The target is a bacterial DUF3892 domain-containing protein.

Target sequence: MAVRIICINKSEGYHENPHEAVSYYGWENEMTKERGRTDRVTMVKFMKEGGSAYVTDRFEKKVYCQVKKSSRGTEFLQTTSDGRLTNNLLELLECR

Starting nanobody, numbered sequentially along the chain: EVQLVESGGGLVQAGGSLRLSCVASGITSNLDSMAWYRQPPGNERDWVATIIRSLIGYADSVKGRFTVSRDNAKNTLYLQMNSLEPEDTATYYCWDEERDIWGQGTLVTVSS

Modelled complex:
């Protein structure tokens, strides 16, 4: 099953990797449009269990996420496009 | 065939708690995408909560009061309902999204 990431929440403070600042991901079930908000650790677990997550770019194309690890060992989600890492998640609005 | 059976409904006073269960039988894989819906008397079926693997979402009207969980070893989905209000009176259904299968429902009546 796939979810669309629609917003993020960032924690304050210093983060060497800006993706480590994401504390929560707001998501929408692709099929039903029902929504939830999930912390980073649990979102990583969802991905490792075979879950799929994406954002929609300005052209309404799906840009899929994958799990990445920082030099400090922190796991997070990051988008990829054509084999390249992209920062589409960081451009999302804060979840209210 | 795959079947879902809800249980745990009943009569409870406002402010009370109930735990609903949804037991799945005849499945060969995990209950990865499941939901709770409810149908108040004379009204349409409303979304309550969703669980997709480890992701969980709630309708605004129940957030903070209801908790969904799953025990894969028992093929069971739970809905813990706290701080119940008369407006929570409804027949509660579990739904398996992947298989598009509904349970028969369990009635919850919350009296003032």
């Amino acid at each position: 099953m796939a979810v669309r990431i629609i917003c993020i929440n960032k924690s304050e403070g210093y983060h060497e990797n800006p993706h480590e600042a994401v504390s929560y991901y707001g998501w929408e079930n692709e099929m039903t449009k029902e929504r939830g908000r999930t912390d980073r650790v649990t979102m990583v677990k969802f991905m490792k269990e075979g879950g799929s997550a994406y954002v929609t770019d300005r052209f309404e194309k799906k840009v899929y996420c994958q799990v990445k690890k920082s030099s400090r060992g922190t796991e997070f989600l990051q988008t990829t496009s054509d084999g390249r890492l992209t920062n589409n998640l960081l451009e999302l609005l804060e979840c209210r | 065939e795959v079947q879902l059976v809800e249980s745990g409904g009943g009569l409870v006073q406002a402010g009370g708690s109930l735990r609903l269960s949804c037991v799945a039988s005849g499945i060969t894989s995990n209950l990865d995408s499941m939901a709770w819906y409810r149908q108040p008397p004379g009204n349409e079926r409303d979304w309550v909560a969703t669980i997709i693997r480890s992701l969980i979402g709630y309708a605004d009207s129940v957030k903070g009061r209801f908790t969904v969980s799953r025990d894969n070893a028992k093929n069971t989905l739970y809905l813990q309902m706290n701080s119940l209000e008369p407006e929570d009176t409804a027949t509660y259904y579990c739904w398996d999204e992947e298989r598009d299968i509904w349970g028969q429902g369990t009635l919850v009546t919350v009296s003032s």

Every structure and outcome described here is computed rather than measured in an assay.

## Candidate 1: I52V

I52V shortens a binder CDR2 residue that rests against target M1, W27 and N29. Predicted affinity falls sharply, and the starting design remains the incumbent. No reliable binding pose emerges, which suggests that this contact is sensitive to the loss of even one carbon.

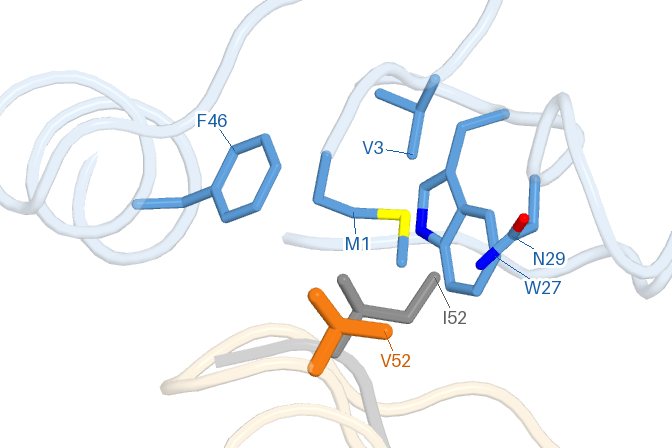
I52V, with the old side chain in gray, the new one in orange and target M1, V3, W27, N29 and F46 in blue. Each close-up shows one of several predicted models, with close polar atoms joined by dashes; the description keeps to bonds found in a majority of the models.

## Candidate 2: I56Y

I56Y replaces a CDR2 isoleucine that only grazes target W27, G36, R37 and T38. The candidate is expected to be a weaker binder and is dropped. Tyrosine brushes the same patch except for T38, so its ring probably adds bulk without useful packing.

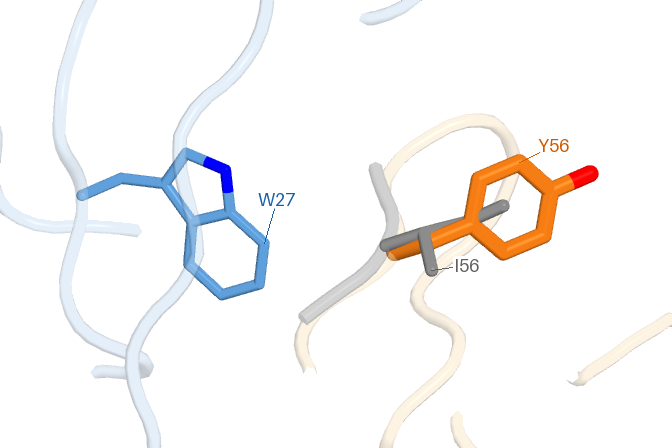
I56Y beside target W27.

## Candidate 3: I56E+E97Q

I56E changes the same peripheral isoleucine, while E97Q changes a CDR3 glutamate hydrogen-bonded to target N29. The pair is predicted to stabilize the complex and becomes the incumbent. Binder E56 still touches the target only lightly, whereas Q97 keeps the hydrogen bond and gains packing against target M1 and M31. A neutral amide may suit these methionines, and E56 may complement the charge of target R37, but neither edit can be credited alone.

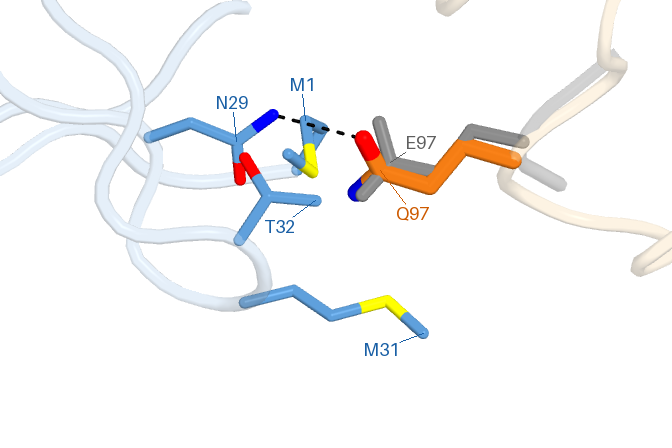
E97Q among target M1, N29, M31 and T32.

## Candidate 4: R53Y+E56I

R53Y replaces a CDR2 arginine that lies against target F46, E49 and G50 and hydrogen-bonds to the E49 backbone; E56I reverts the lightly touching glutamate. Together they are predicted to be neutral, and the incumbent stays. Tyrosine additionally reaches target M1 and G51, but binder I52 loses its packing with target W27, and binder S54 trades hydrogen bonds to the target backbone at T42 and F46 for one to E49. Gains and losses may cancel.

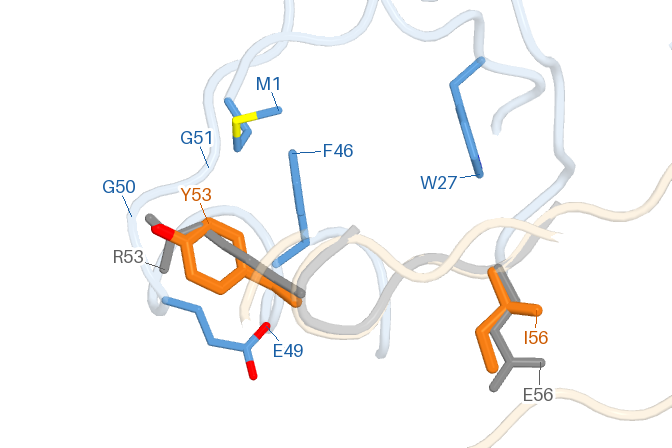
R53Y+E56I with target M1, W27, F46, E49, G50 and G51.

## Candidate 5: W95Y

W95Y alters the CDR3 tryptophan that sits against target M31 and T32. The edit is predicted to be strongly deleterious and is discarded. Tyrosine holds no persistent contact, and binder Q97 loses its packing with target M31. The smaller ring probably cannot span the same gap.

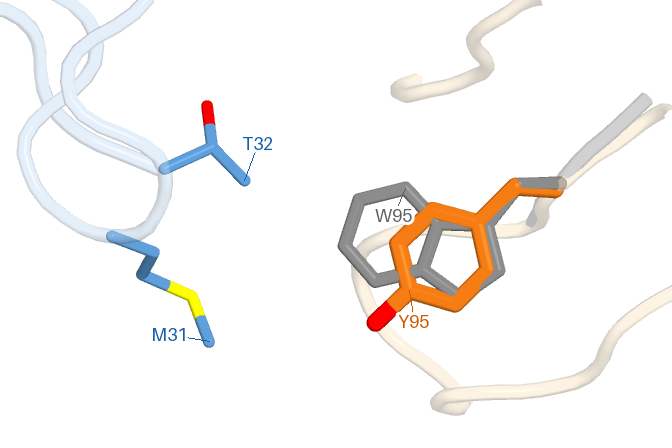
W95Y near target M31 and T32.

## Candidate 6: I52F

I52F puts an aromatic ring where the binder's isoleucine meets target M1, W27 and N29. This candidate is expected to be a far weaker binder than the incumbent. It cannot be placed on the target with confidence. Since valine also fares poorly, the site appears to require a particular shape as well as hydrophobicity.

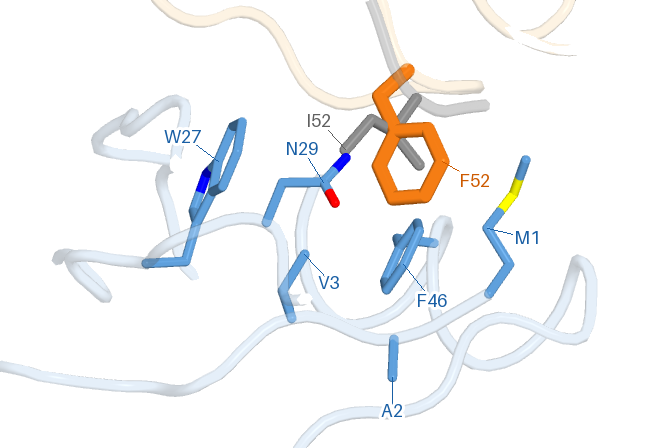
I52F with target M1, A2, V3, W27, N29 and F46.

## Candidate 7: Q97K

Q97K replaces the glutamine that contacts target M1 and M31 and hydrogen-bonds to N29. It is predicted to destabilize the complex greatly, so Q97 stays. Lysine leaves those partners for a salt bridge with target E34, and binder I52 loses its packing with target N29. Binder W47 and Y58 gain contacts with target R35, but the new interactions apparently cannot replace those around N29.

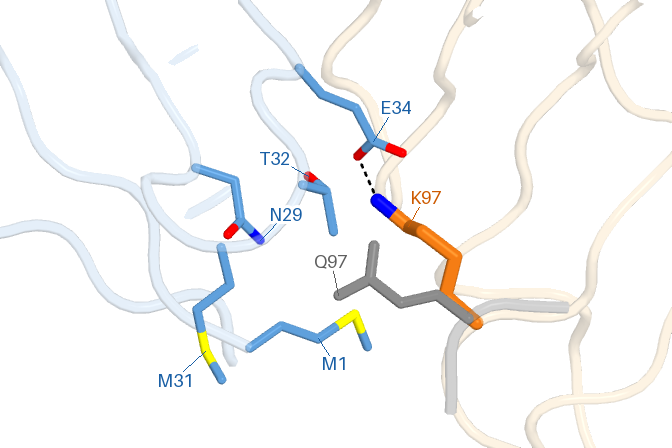
Q97K with target M1, N29, M31, T32 and E34.

## Candidate 8: S33L

S33L enlarges a CDR1 serine that just reaches target M1. Predicted affinity is essentially unchanged, and the edit is not kept. Leucine packs against M1, but binder R53 loses its packing with target F46, and binder S54 its hydrogen bond to the target T42 backbone. These losses may offset the added contact.

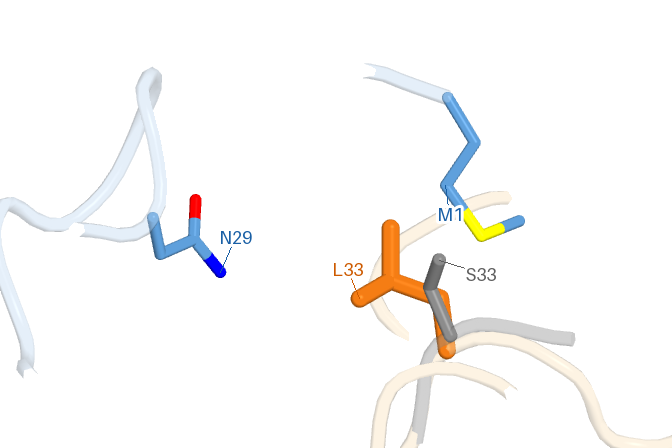
S33L beside target M1 and N29.

## Candidate 9: S33T

S33T adds a methyl group to the same serine at the edge of target M1. Predicted affinity rises, and S33T joins I56E+E97Q in the incumbent. Threonine only skims target M1 and N29, while binder T50 and S54 lose hydrogen bonds to target E34 and the T42 backbone, respectively. The contacts do not explain the gain.

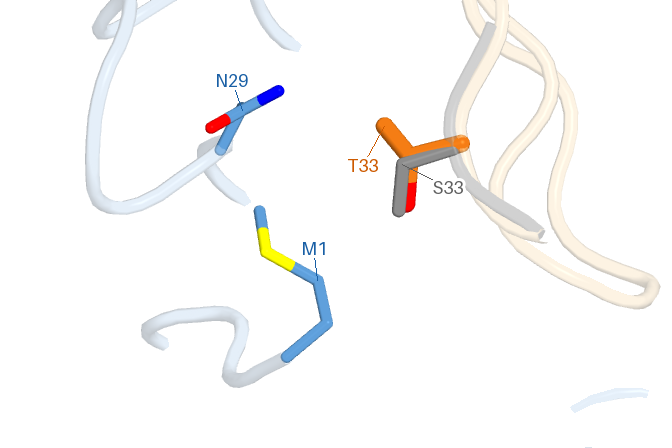
S33T beside target M1 and N29.

## Candidate 10: W95L

W95L substitutes an aliphatic side chain for the tryptophan, which now rests on target T32. Predicted affinity falls steeply, and W95 is retained. Leucine makes no lasting contact, and among other shifts binder Q97 again loses its packing with target M31. The large indole may both reach the target and support the neighbouring glutamine.

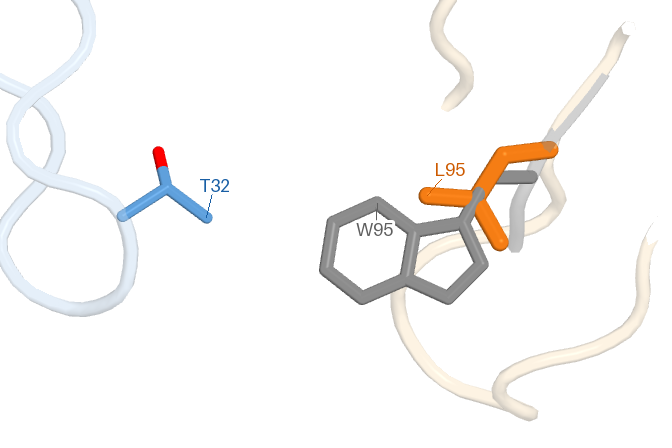
W95L near target T32.

## Candidate 11: I52N

I52N introduces a polar amide where isoleucine contacts target M1, W27 and N29. It is predicted to be highly deleterious, leaving the incumbent in place. No dependable pose is found. Asparagine is similar in size but probably matches neither the shape nor the largely nonpolar character of this site.

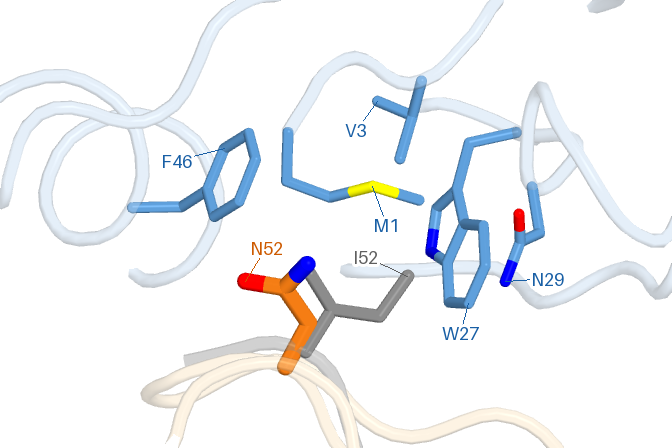
I52N laid onto the incumbent's pose, with target M1, V3, W27, N29 and F46.

## Candidate 12: Y58R

Y58R exchanges a CDR2 tyrosine in marginal contact with target R35. The edit is predicted to be neutral and is not carried forward. Arginine touches R35 just as lightly, so the position is probably too peripheral for the like charges to matter much.

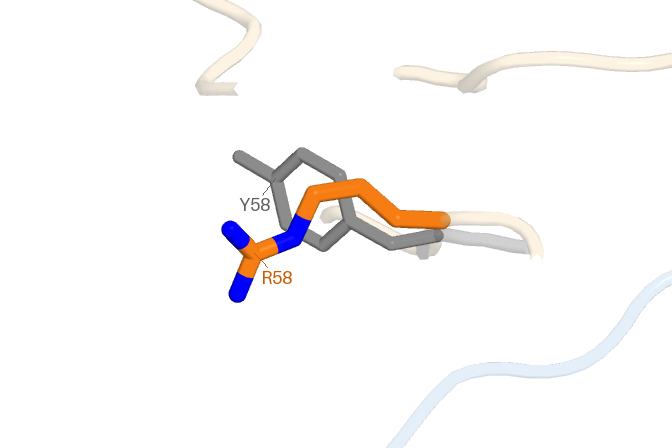
Y58R, with no target residue close enough to be drawn.

## Candidate 13: L55S

L55S replaces the CDR2 leucine nestled among target V3, W27 and T38 on the strands and M43 and F46 on a helix. The candidate is expected to be a much weaker binder and is rejected. Its pose is uncertain; a small, polar serine would presumably leave this hydrophobic pocket unfilled.

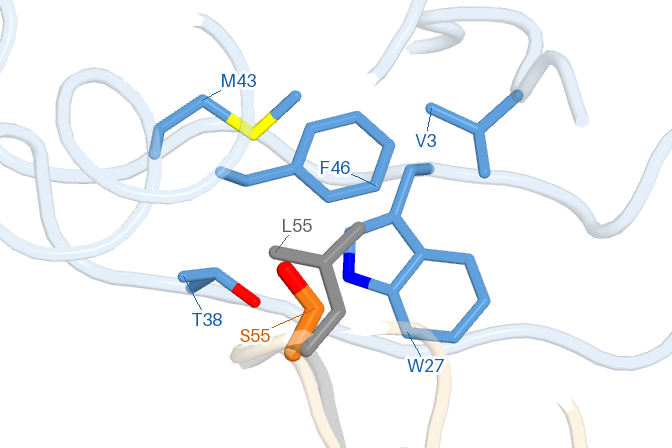
L55S laid onto the incumbent's pose, with target V3, W27, T38, M43 and F46.

## Candidate 14: L55E

L55E brings a negative charge to the same leucine's place between the target's strands and helix. It is predicted to destabilize the complex severely, and the incumbent stands. No convincing arrangement results, plausibly because burying a carboxylate among nonpolar side chains is costly.

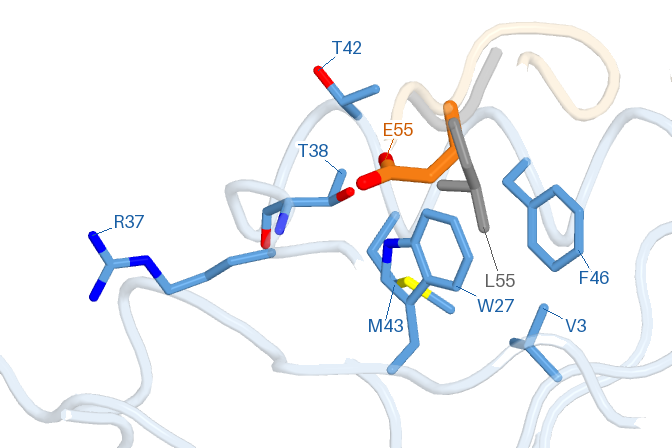
L55E laid onto the incumbent's pose, with target residues including V3, W27, R37, M43 and F46.

## Candidate 15: L55V

L55V shortens the side chain facing target V3, W27, T38, M43 and F46 while keeping it nonpolar. Predicted affinity falls far below that of the incumbent, which keeps L55. The pose is again unresolved. Valine branches closer to the backbone and probably cannot reach as deeply as leucine.

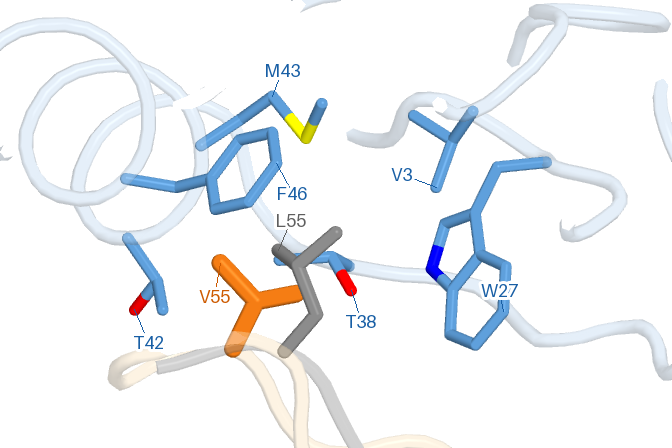
L55V among target V3, W27, T38, T42, M43 and F46.

## Candidate 16: R53Y

R53Y, now alone, replaces the arginine that contacts target F46, E49 and G50 and hydrogen-bonds to the E49 backbone. The edit is predicted to be beneficial and is kept. Tyrosine retains the packing and extends it to target G51, although that hydrogen bond is lost, as is one from binder S54 to the target F46 backbone. A flat ring may suit the surface formed by the two glycines. In candidate 4, E56I may have masked this benefit, though that design also lacks S33T.

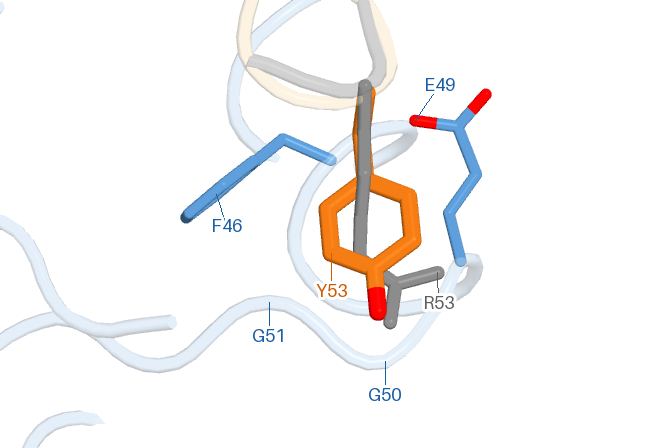
R53Y against target F46, E49, G50 and G51.

## Final design and target preferences

The best design carries S33T+R53Y+I56E+E97Q. It is expected to be a far stronger binder than the starting nanobody, and its interface is predicted with confidence.

Final sequence: EVQLVESGGGLVQAGGSLRLSCVASGITSNLDTMAWYRQPPGNERDWVATIIYSLEGYADSVKGRFTVSRDNAKNTLYLQMNSLEPEDTATYYCWDQERDIWGQGTLVTVSS

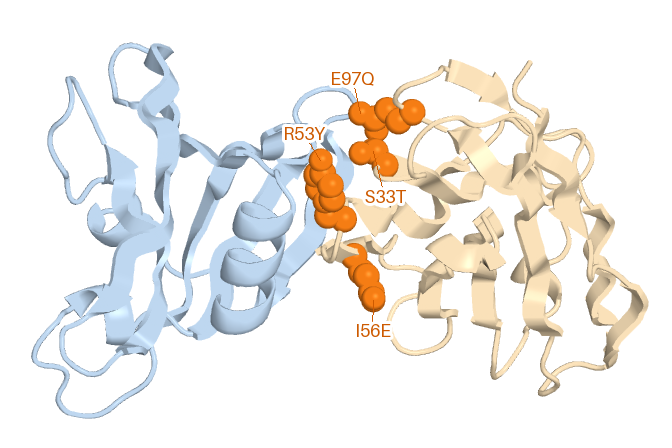
The final complex, with the target in pale blue, the binder in pale orange and side chains that differ from the start as orange spheres.

The predictions favor a closely fitted aliphatic core in CDR2: binder I52 against target M1, W27 and N29, and binder L55 in the pocket lined by target V3, W27, T38, M43 and F46. In CDR3 they favor a large tryptophan at 95 against target T32, and a residue at 97 that hydrogen-bonds to target N29, with glutamine beneficial in combination with binder E56. Around this core, they prefer tyrosine at binder position 53 and threonine at 33. Framework Y37 and W47 hydrogen-bond to target E34, and binder S54 to target E49, but no edit tests these positions.

The changes to avoid, by the same predictions, are shorter or polar side chains at binder positions 52 and 55, phenylalanine at 52, tyrosine at 56, smaller residues at 95 and lysine at 97, even though it forms a salt bridge.